The surface covered by this binder was a patch of strands and loops, together with the end of a helix, on a type II toxin-antitoxin system HicB family antitoxin from Desulfovibrionaceae. A minibinder of 71 residues lay across it on two helices. All structures and binding outcomes here came from computational prediction, and none was measured.

Target sequence: MKFPVVICKSENTDYGAWLPDFPGCYPLSATLDGLLTEVQSAVEEWMEGQEPDKFPVPSSLDDVLKNEDAKGQTILLVDIDTSFLDTTTQRINITMPRYALNLIDKAAKKHGLTRSGFLVEAAKAYA

Starting binder: SPADKIIFLRELKKAFKEIGFSNKEAIDFVIELLKAKDIEDFKKRAEKILDEYIKDYPELIKELRELLKKV

In silico complex, binder last:
Amino acid sequence: MKFPVVICKSENTDYGAWLPDFPGCYPLSATLDGLLTEVQSAVEEWMEGQEPDKFPVPSSLDDVLKNEDAKGQTILLVDIDTSFLDTTTQRINITMPRYALNLIDKAAKKHGLTRSGFLVEAAKAYA
Amino acid sequence: SPADKIIFLRELKKAFKEIGFSNKEAIDFVIELLKAKDIEDFKKRAEKILDEYIKDYPELIKELRELLKKV
Repeated sequence: MKFPVVICKSENTDYGAWLPDFPGCYPLSATLDGLLTEVQSAVEEWMEGQEPDKFPVPSSLDDVLKNEDAKGQTILLVDIDTSFLDTTTQRINITMPRYALNLIDKAAKKHGLTRSGFLVEAAKAYA
Repeated sequence: SPADKIIFLRELKKAFKEIGFSNKEAIDFVIELLKAKDIEDFKKRAEKILDEYIKDYPELIKELRELLKKV
């Protein structure tokens, strides 16, 4: 999905950006190429602890061009990979210390969850 | 500058998360601050937020005030 990104740079700062559709999302990098990579990471971070259905719909470029705060700034349309919002099941292989696996399995059983179900709930709670 | 404003807002959000606010709560502080009418109002609101919520974290509030001066 393509989202508008407003680029801000002064002589003595890194490349910064703000995303009109993601209030509070502020990627920052020493280089423009690094900034474009940071856009993806910043959006993923902005979504932490939020349900996938809260993901914004892109503003039109026309609406962003009318925004007073975007005037005189460079605006790019950046493709954001939404695969991190995918709720389909994925099979993975992991390794961990034996004592940690025992703790996970005890906690999963206590909560009436499978090992994988507990790991998902724990990740949500800790985010 | 606009870049300095972005840097301040980025660090303010990080500071709220460091002192125990959720990601959503930290974002909400930023959204509220963005309602300022102009830069003078923005700085007034920012100082109020710092005094109300960050006052007990002397190193953190010092860093945020240094950034706010550049805005």

On the binder's first helix, Pro2, Ala3, Ile6 and Ile7 covered the region around target Cys8, Thr13, Trp18 and Leu28. Binder Leu9 and Arg10 rested on target Tyr26, while Arg10 and Lys13 hydrogen-bonded to the backbone of that loop. On the second helix, Asn23 bonded to the backbone of target Trp46 and Glu48, and binder Ile27, Val30 and Ile31 met target Trp46, Tyr26 and Pro23, respectively.

Every mutation was in the binder. Each variant was built on, and compared with, the best design so far, called the parent.

## Variant 1: positions 17 and 27

The pair p.Lys17Tyr/p.Ile27Trp rendered the binder far less potent in predicted binding. Lys17 had grazed target Glu45 and Glu48, and Ile27 had rested on target Trp46. The variant could not be placed reliably on the target, leaving no new contacts to interpret. Tryptophan may have been too bulky, but neither mutation was tested alone.

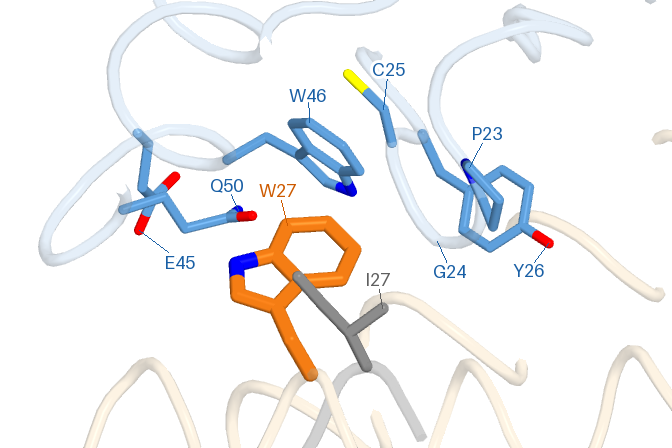
The p.Ile27Trp site, with the old side chain in gray, the new one in orange and target residues, including Pro23, Glu45 and Trp46, in blue. Throughout, dashed lines are the polar contacts of just the one model drawn; the description keeps to bonds found in a majority of the models.

## Variant 2: position 3

The p.Ala3Ile change helped predicted binding. Near the start of the first helix, isoleucine kept alanine's contacts with target Cys8, Lys9 and Thr13 and also reached Gly16, although binder Ile7 lost target Thr13. The larger hydrophobic side chain probably filled space that a methyl group had left open. This variant became the parent.

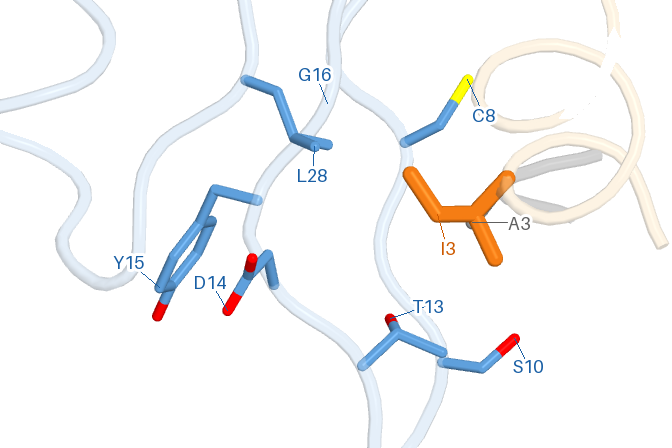
The p.Ala3Ile site beside target Cys8, Thr13 and Gly16.

## Variant 3: positions 3 and 9

The p.Ile3Lys/p.Leu9Glu variant was modelled as a far worse binder than the parent. Of isoleucine's partners, Lys3 retained only target Cys8. Glu9 stayed against target Tyr26, as leucine had, and added a hydrogen bond to it, but sat near the negative charge of target Asp69. That repulsion and the reduced packing plausibly outweighed a new salt bridge from binder Lys5 to the same aspartate.

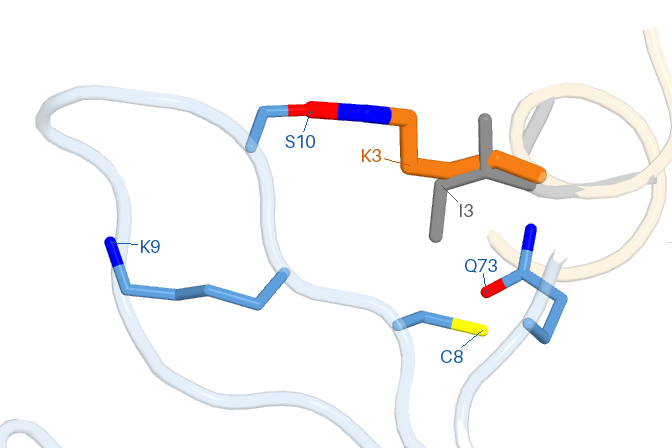
The p.Ile3Lys site near target Cys8, Lys9 and Ser10, with the old binder overlaid on the new pose.

## Variant 4: position 23

Predicted affinity for p.Asn23Arg was severely compromised. In the parent, Asn23 hydrogen-bonded to the backbone of target Glu45, Trp46 and Glu48, where a helix gave way to a loop. Arginine traded these bonds for packing and a salt bridge with target Glu48, and binder Ile27 came off target Trp46. A short amide apparently fitted this backbone much better than a long, charged side chain.

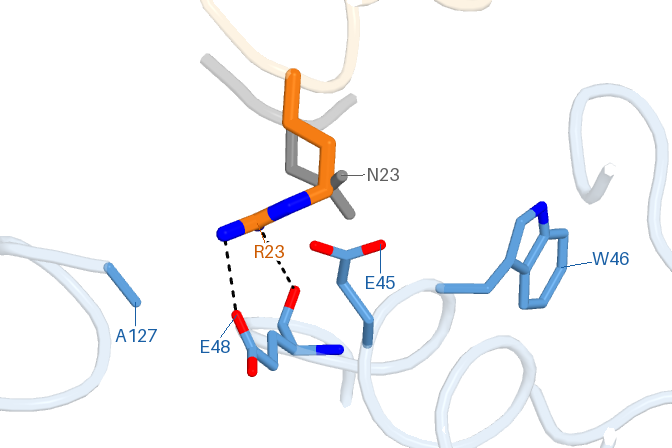
The p.Asn23Arg site with target Glu45, Trp46 and Glu48.

## Variant 5: position 34

The p.Leu34Ile mutation left the binder about as potent as before in the prediction. Leu34, on the second helix, had only skimmed target Tyr26, and isoleucine made similarly faint contact with target Pro23 and Tyr26. Exchanging similar side chains at the rim seemed to matter little, and the parent was kept.

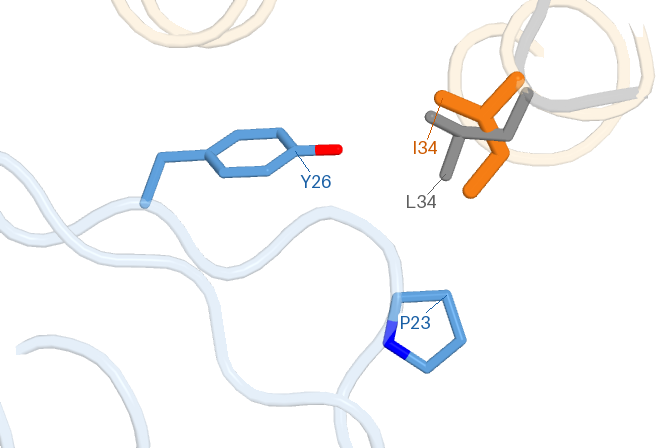
The p.Leu34Ile site next to target Pro23 and Tyr26.

## Variant 6: position 34

The p.Leu34Tyr change hurt computed binding. In place of leucine's light touch on target Tyr26, tyrosine formed a hydrogen bond to target Asp69. Meanwhile, binder Ile3 lost target Lys9 and Gly16, and binder Ile6 lost target Ala17. Accommodating the ring may have disturbed the first helix more than the new bond could repay.

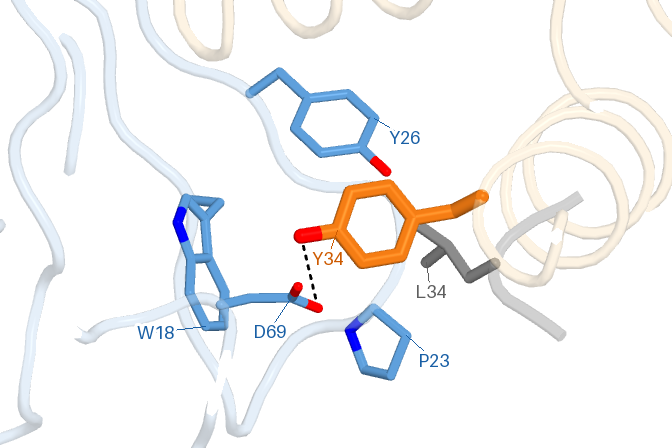
The p.Leu34Tyr site among target Trp18, Pro23, Tyr26 and Asp69.

## Variant 7: positions 10 and 24

The p.Arg10Tyr/p.Lys24Asn variant was predicted to be a worse binder than the parent. Tyr10 still lay against target Tyr26 and Leu28 but lacked arginine's bond to the Tyr26 backbone. Asn24 brushed target Glu48, Gly49 and Gln50, where lysine had no lasting partner. Binder Asn23 also lost its bonds to target Trp46 and Glu48. Lost backbone bonding was a likely cause, though the two mutations could not be separated.

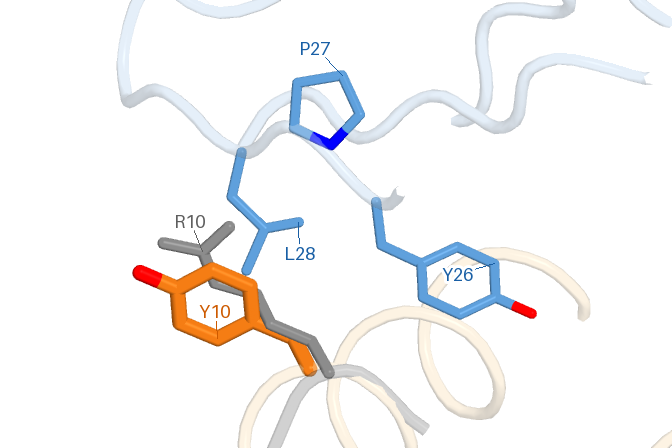
The p.Arg10Tyr site with target Tyr26, Pro27 and Leu28.

## Variant 8: position 30

Modelled affinity for p.Val30Trp fell sharply. Val30 had sat against target Gly24 and Tyr26, and tryptophan added Pro23. Salt bridges appeared from binder Lys5 to target Asp69 and from binder Arg10 to target Glu38, while binder Ile3 and Ile6 lost some packing. The large ring may have wedged the surfaces into a poorer fit despite the added contacts.

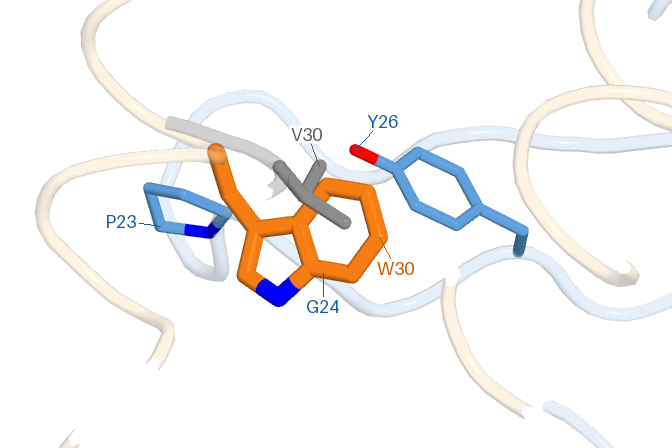
The p.Val30Trp site facing target Pro23, Gly24 and Tyr26.

## Variant 9: positions 2 and 17

Together, p.Pro2Val/p.Lys17Asn made the binder neither clearly more nor less potent in predicted binding. Val2 kept proline's contact with target Cys8 and added Asp69, which also paired with binder Lys5. Asn17 gave up the salt bridge that Lys17 made to target Glu45 in the parent, and binder Lys13 went from bonding with target Gly24 to simply touching it. Gains and losses may have cancelled, and neither mutation was carried forward.

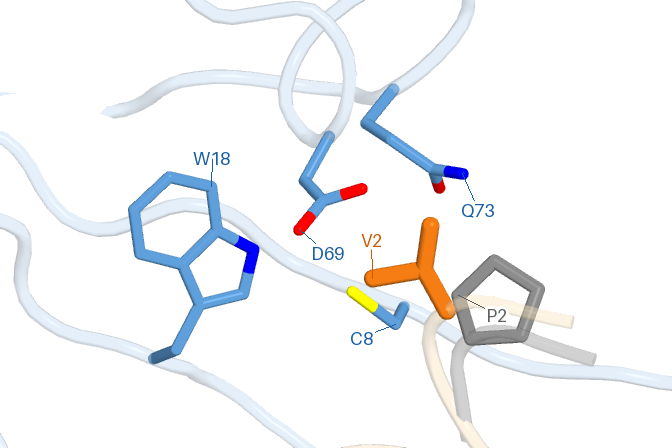
The p.Pro2Val site near target Cys8, Asp69 and Gln73.

## Variant 10: positions 3 and 10

The p.Ile3Val/p.Arg10Ala change badly hurt predicted binding. Val3 held target Cys8 and Lys9 and gained Ser10, but no longer reached Thr13 or Gly16. Ala10 kept target Leu28 while losing both the packing and the backbone bond with Tyr26. Binder Asn23 also let go of target Trp46 and Glu48, suggesting that shortening these side chains affected how the second helix sat.

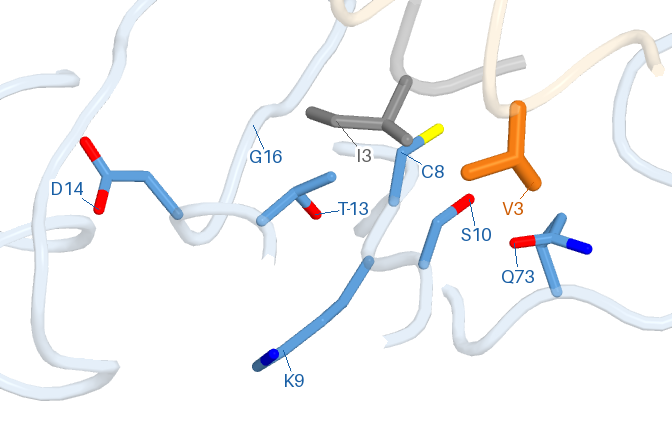
The p.Ile3Val site beside target Cys8, Lys9, Ser10 and Thr13.

## Variant 11: positions 3 and 23

The p.Ile3Met/p.Asn23Gln variant was computed to be a worse binder than the parent. Met3 kept target Cys8 and Gly16 but exchanged Lys9 and Thr13 for Leu28, which binder Ile7 stopped touching. Gln23 retained the backbone bond to target Glu45 and lost those to Trp46 and Glu48. Its extra methylene probably misplaced the amide, although methionine may have shared the cost.

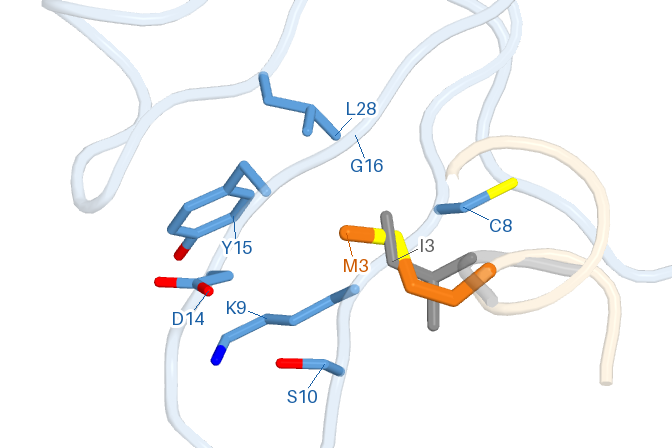
The p.Ile3Met site with target Cys8, Gly16 and Leu28.

## Variant 12: position 10

Expected affinity for p.Arg10Phe was heavily compromised. Phenylalanine preserved the packing against target Tyr26 and Leu28, but its side chain could not bond to the Tyr26 backbone. Binder Asn23 again lost target Trp46 and Glu48. This single mutation isolated position 10 and suggested that hydrophobic contact could not replace arginine's hydrogen bond.

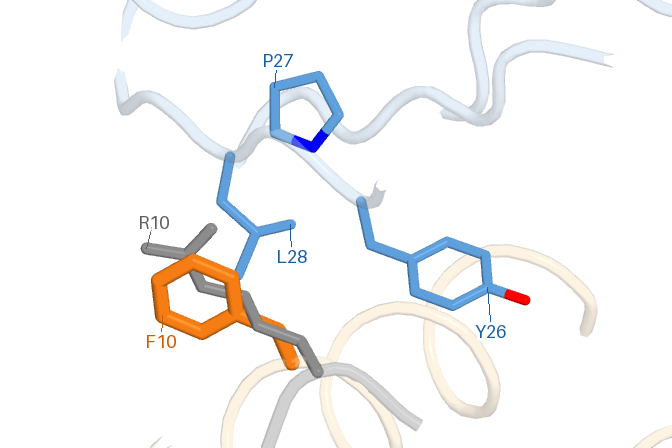
The p.Arg10Phe site alongside target Tyr26, Pro27 and Leu28.

## Variant 13: positions 24 and 27

The pair p.Lys24Ser/p.Ile27Ala rendered the binder far less potent in the model. Ser24, like lysine, found no stable partner, and Ala27 lost isoleucine's contact with target Trp46. Binder Asn23 lost its backbone bonds altogether. Ile27 may have braced that polar contact by leaning on the tryptophan, though an effect of serine could not be excluded.

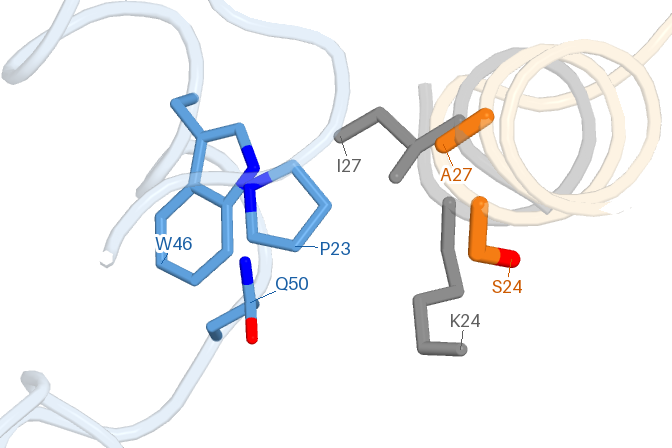
The p.Lys24Ser/p.Ile27Ala sites with target Pro23, Trp46 and Gln50.

## Variant 14: positions 3 and 6

The p.Ile3Val/p.Ile6Leu change hurt modelled binding. Val3 lost target Gly16, while Leu6 picked it up and kept isoleucine's contacts with target Cys8, Ala17, Trp18 and Tyr26. The same target residues stayed covered, so the contacts did not explain the decline.

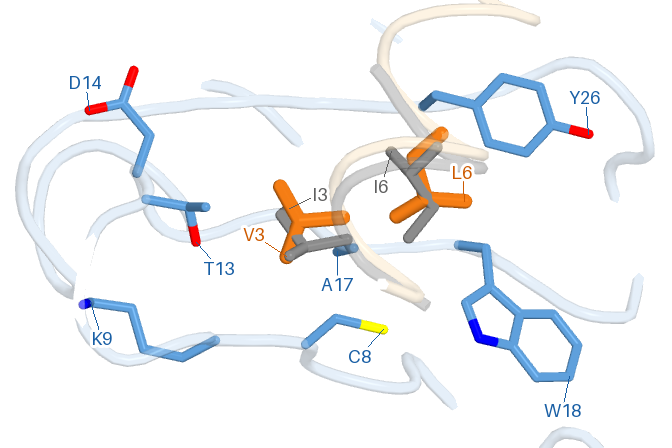
The p.Ile3Val/p.Ile6Leu sites among target Cys8, Thr13, Trp18 and Tyr26.

## Variant 15: positions 24 and 34

The p.Lys24Val/p.Leu34Pro variant was predicted to be a better binder than the parent. Val24 settled against target Gln50, where lysine had made no steady contact, and binder Asn23 gained packing with target Glu48. Pro34, like leucine, only grazed target Tyr26. Binder Ile3 lost target Lys9 and Gly16, and binder Ile6 lost target Cys8, so those contacts were evidently dispensable here.

A closer fit around the target's Gln50 loop was a plausible explanation, but proline, which restricts the backbone, could also have contributed. Both mutations were carried into the new parent.

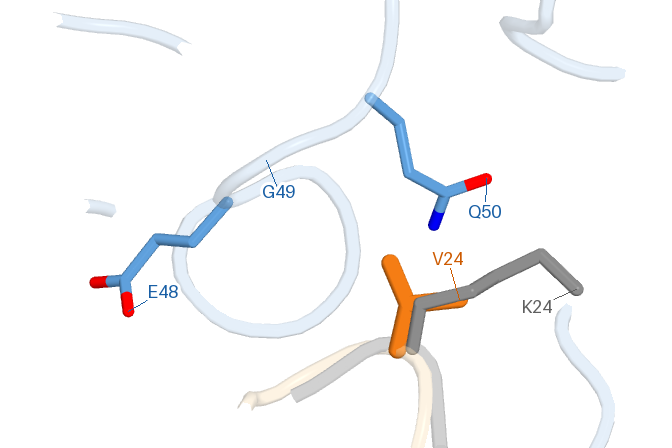
The p.Lys24Val site beside target Glu48, Gly49 and Gln50.

## Variant 16: positions 9 and 24

Predicted affinity for p.Leu9Met/p.Val24Tyr was reduced. Met9 lay on target Tyr26 as leucine had. Tyr24 kept target Gln50 and added packing and a backbone bond with Gly49, but binder Asn23 lost its hold on target Trp46 and Glu48. The tyrosine may have gained its contacts at its neighbor's expense, although it was not tested alone.

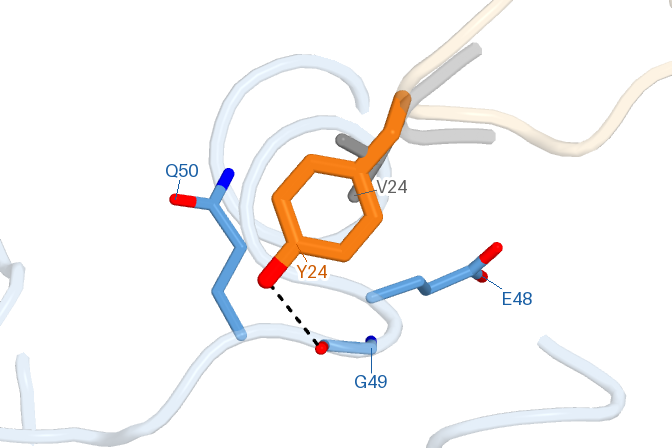
The p.Val24Tyr site with target Glu48, Gly49 and Gln50.

## Variant 17: positions 13 and 21

The pair p.Lys13Val/p.Phe21Glu made the binder far less potent in computed binding. Lys13 had linked the backbone of target Gly24 with the carboxylate of target Glu45, whereas valine merely touched target Tyr26. Binder Asn23 also lost its backbone bonds. Position 21, in a binder loop, had no lasting target contact before or after, so any harm from glutamate may have come through the binder's own fold.

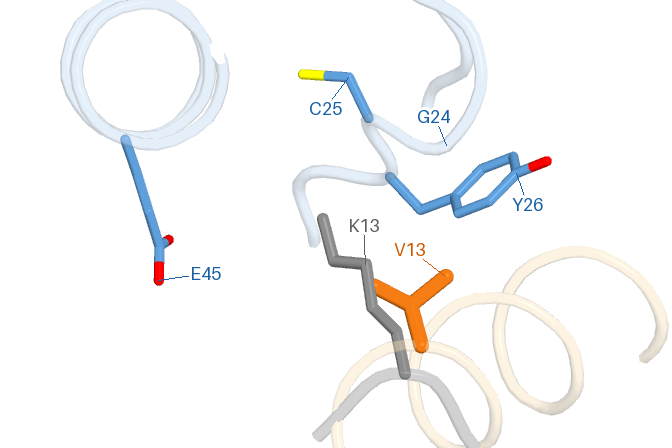
The p.Lys13Val site near target Gly24, Tyr26 and Glu45.

## Variant 18: positions 6 and 29

The p.Ile6Val/p.Phe29Lys change greatly hurt predicted binding. Val6 kept target Tyr26 but exchanged Trp18 for Cys8, and neither side chain at binder position 29 engaged the target steadily. The binder shifted, taking Ile7 off target Leu28 and breaking Asn23's bonds to target Glu45 and Trp46. A shorter side chain at the interface, a loss of internal support from phenylalanine, or both could have been responsible.

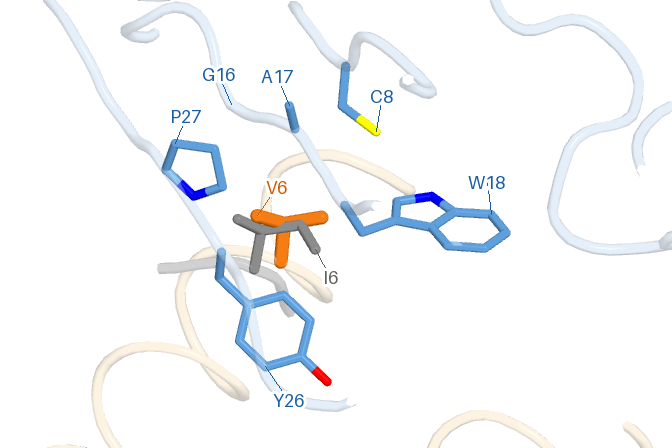
The p.Ile6Val site among target Cys8, Trp18 and Tyr26.

## The resulting design and its lessons

Variant 15 was the best design overall. It carried p.Ala3Ile/p.Lys24Val/p.Leu34Pro, had a confidently modelled interface and was predicted to bind far better than the starting binder.

Final binder: SPIDKIIFLRELKKAFKEIGFSNVEAIDFVIELPKAKDIEDFKKRAEKILDEYIKDYPELIKELRELLKKV

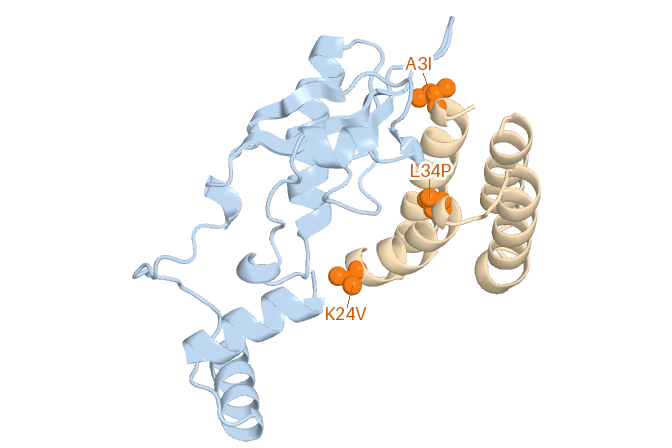
The whole final complex, with the target in pale blue, the binder in pale orange and the side chains that differ from the start as orange spheres.

The predictions favored a binder that offered well-placed hydrogen bonds to the target's exposed backbone. That meant arginine at position 10 for target Tyr26, asparagine at 23 for target Glu45, Trp46 and Glu48, and probably lysine at 13 for target Gly24 and the charge of Glu45. Every variant that lost backbone bonds from position 23 was predicted to bind worse, even when its mutations lay elsewhere.

Around those bonds, the predictions favored medium-sized aliphatic side chains. Single mutations supported isoleucine at 3, by target Cys8 and Thr13, and valine over tryptophan at 30. Paired mutations pointed less firmly to isoleucine at 6 against target Trp18 and Tyr26, leucine at 9 against target Tyr26, valine at 24 against target Gln50 and isoleucine at 27 against target Trp46. Binder positions 2, 17 and 34 tolerated some change.

The predictions disfavored the aromatic replacements tried at binder positions 10, 30 and 34 and, within pairs, at 24 and 27. Pairs that put charges at 3 and 9, or in place of binder Phe21 or Phe29, also fared poorly. Above all, they argued against adding a salt bridge or hydrogen bond at the cost of the backbone bonds already in place.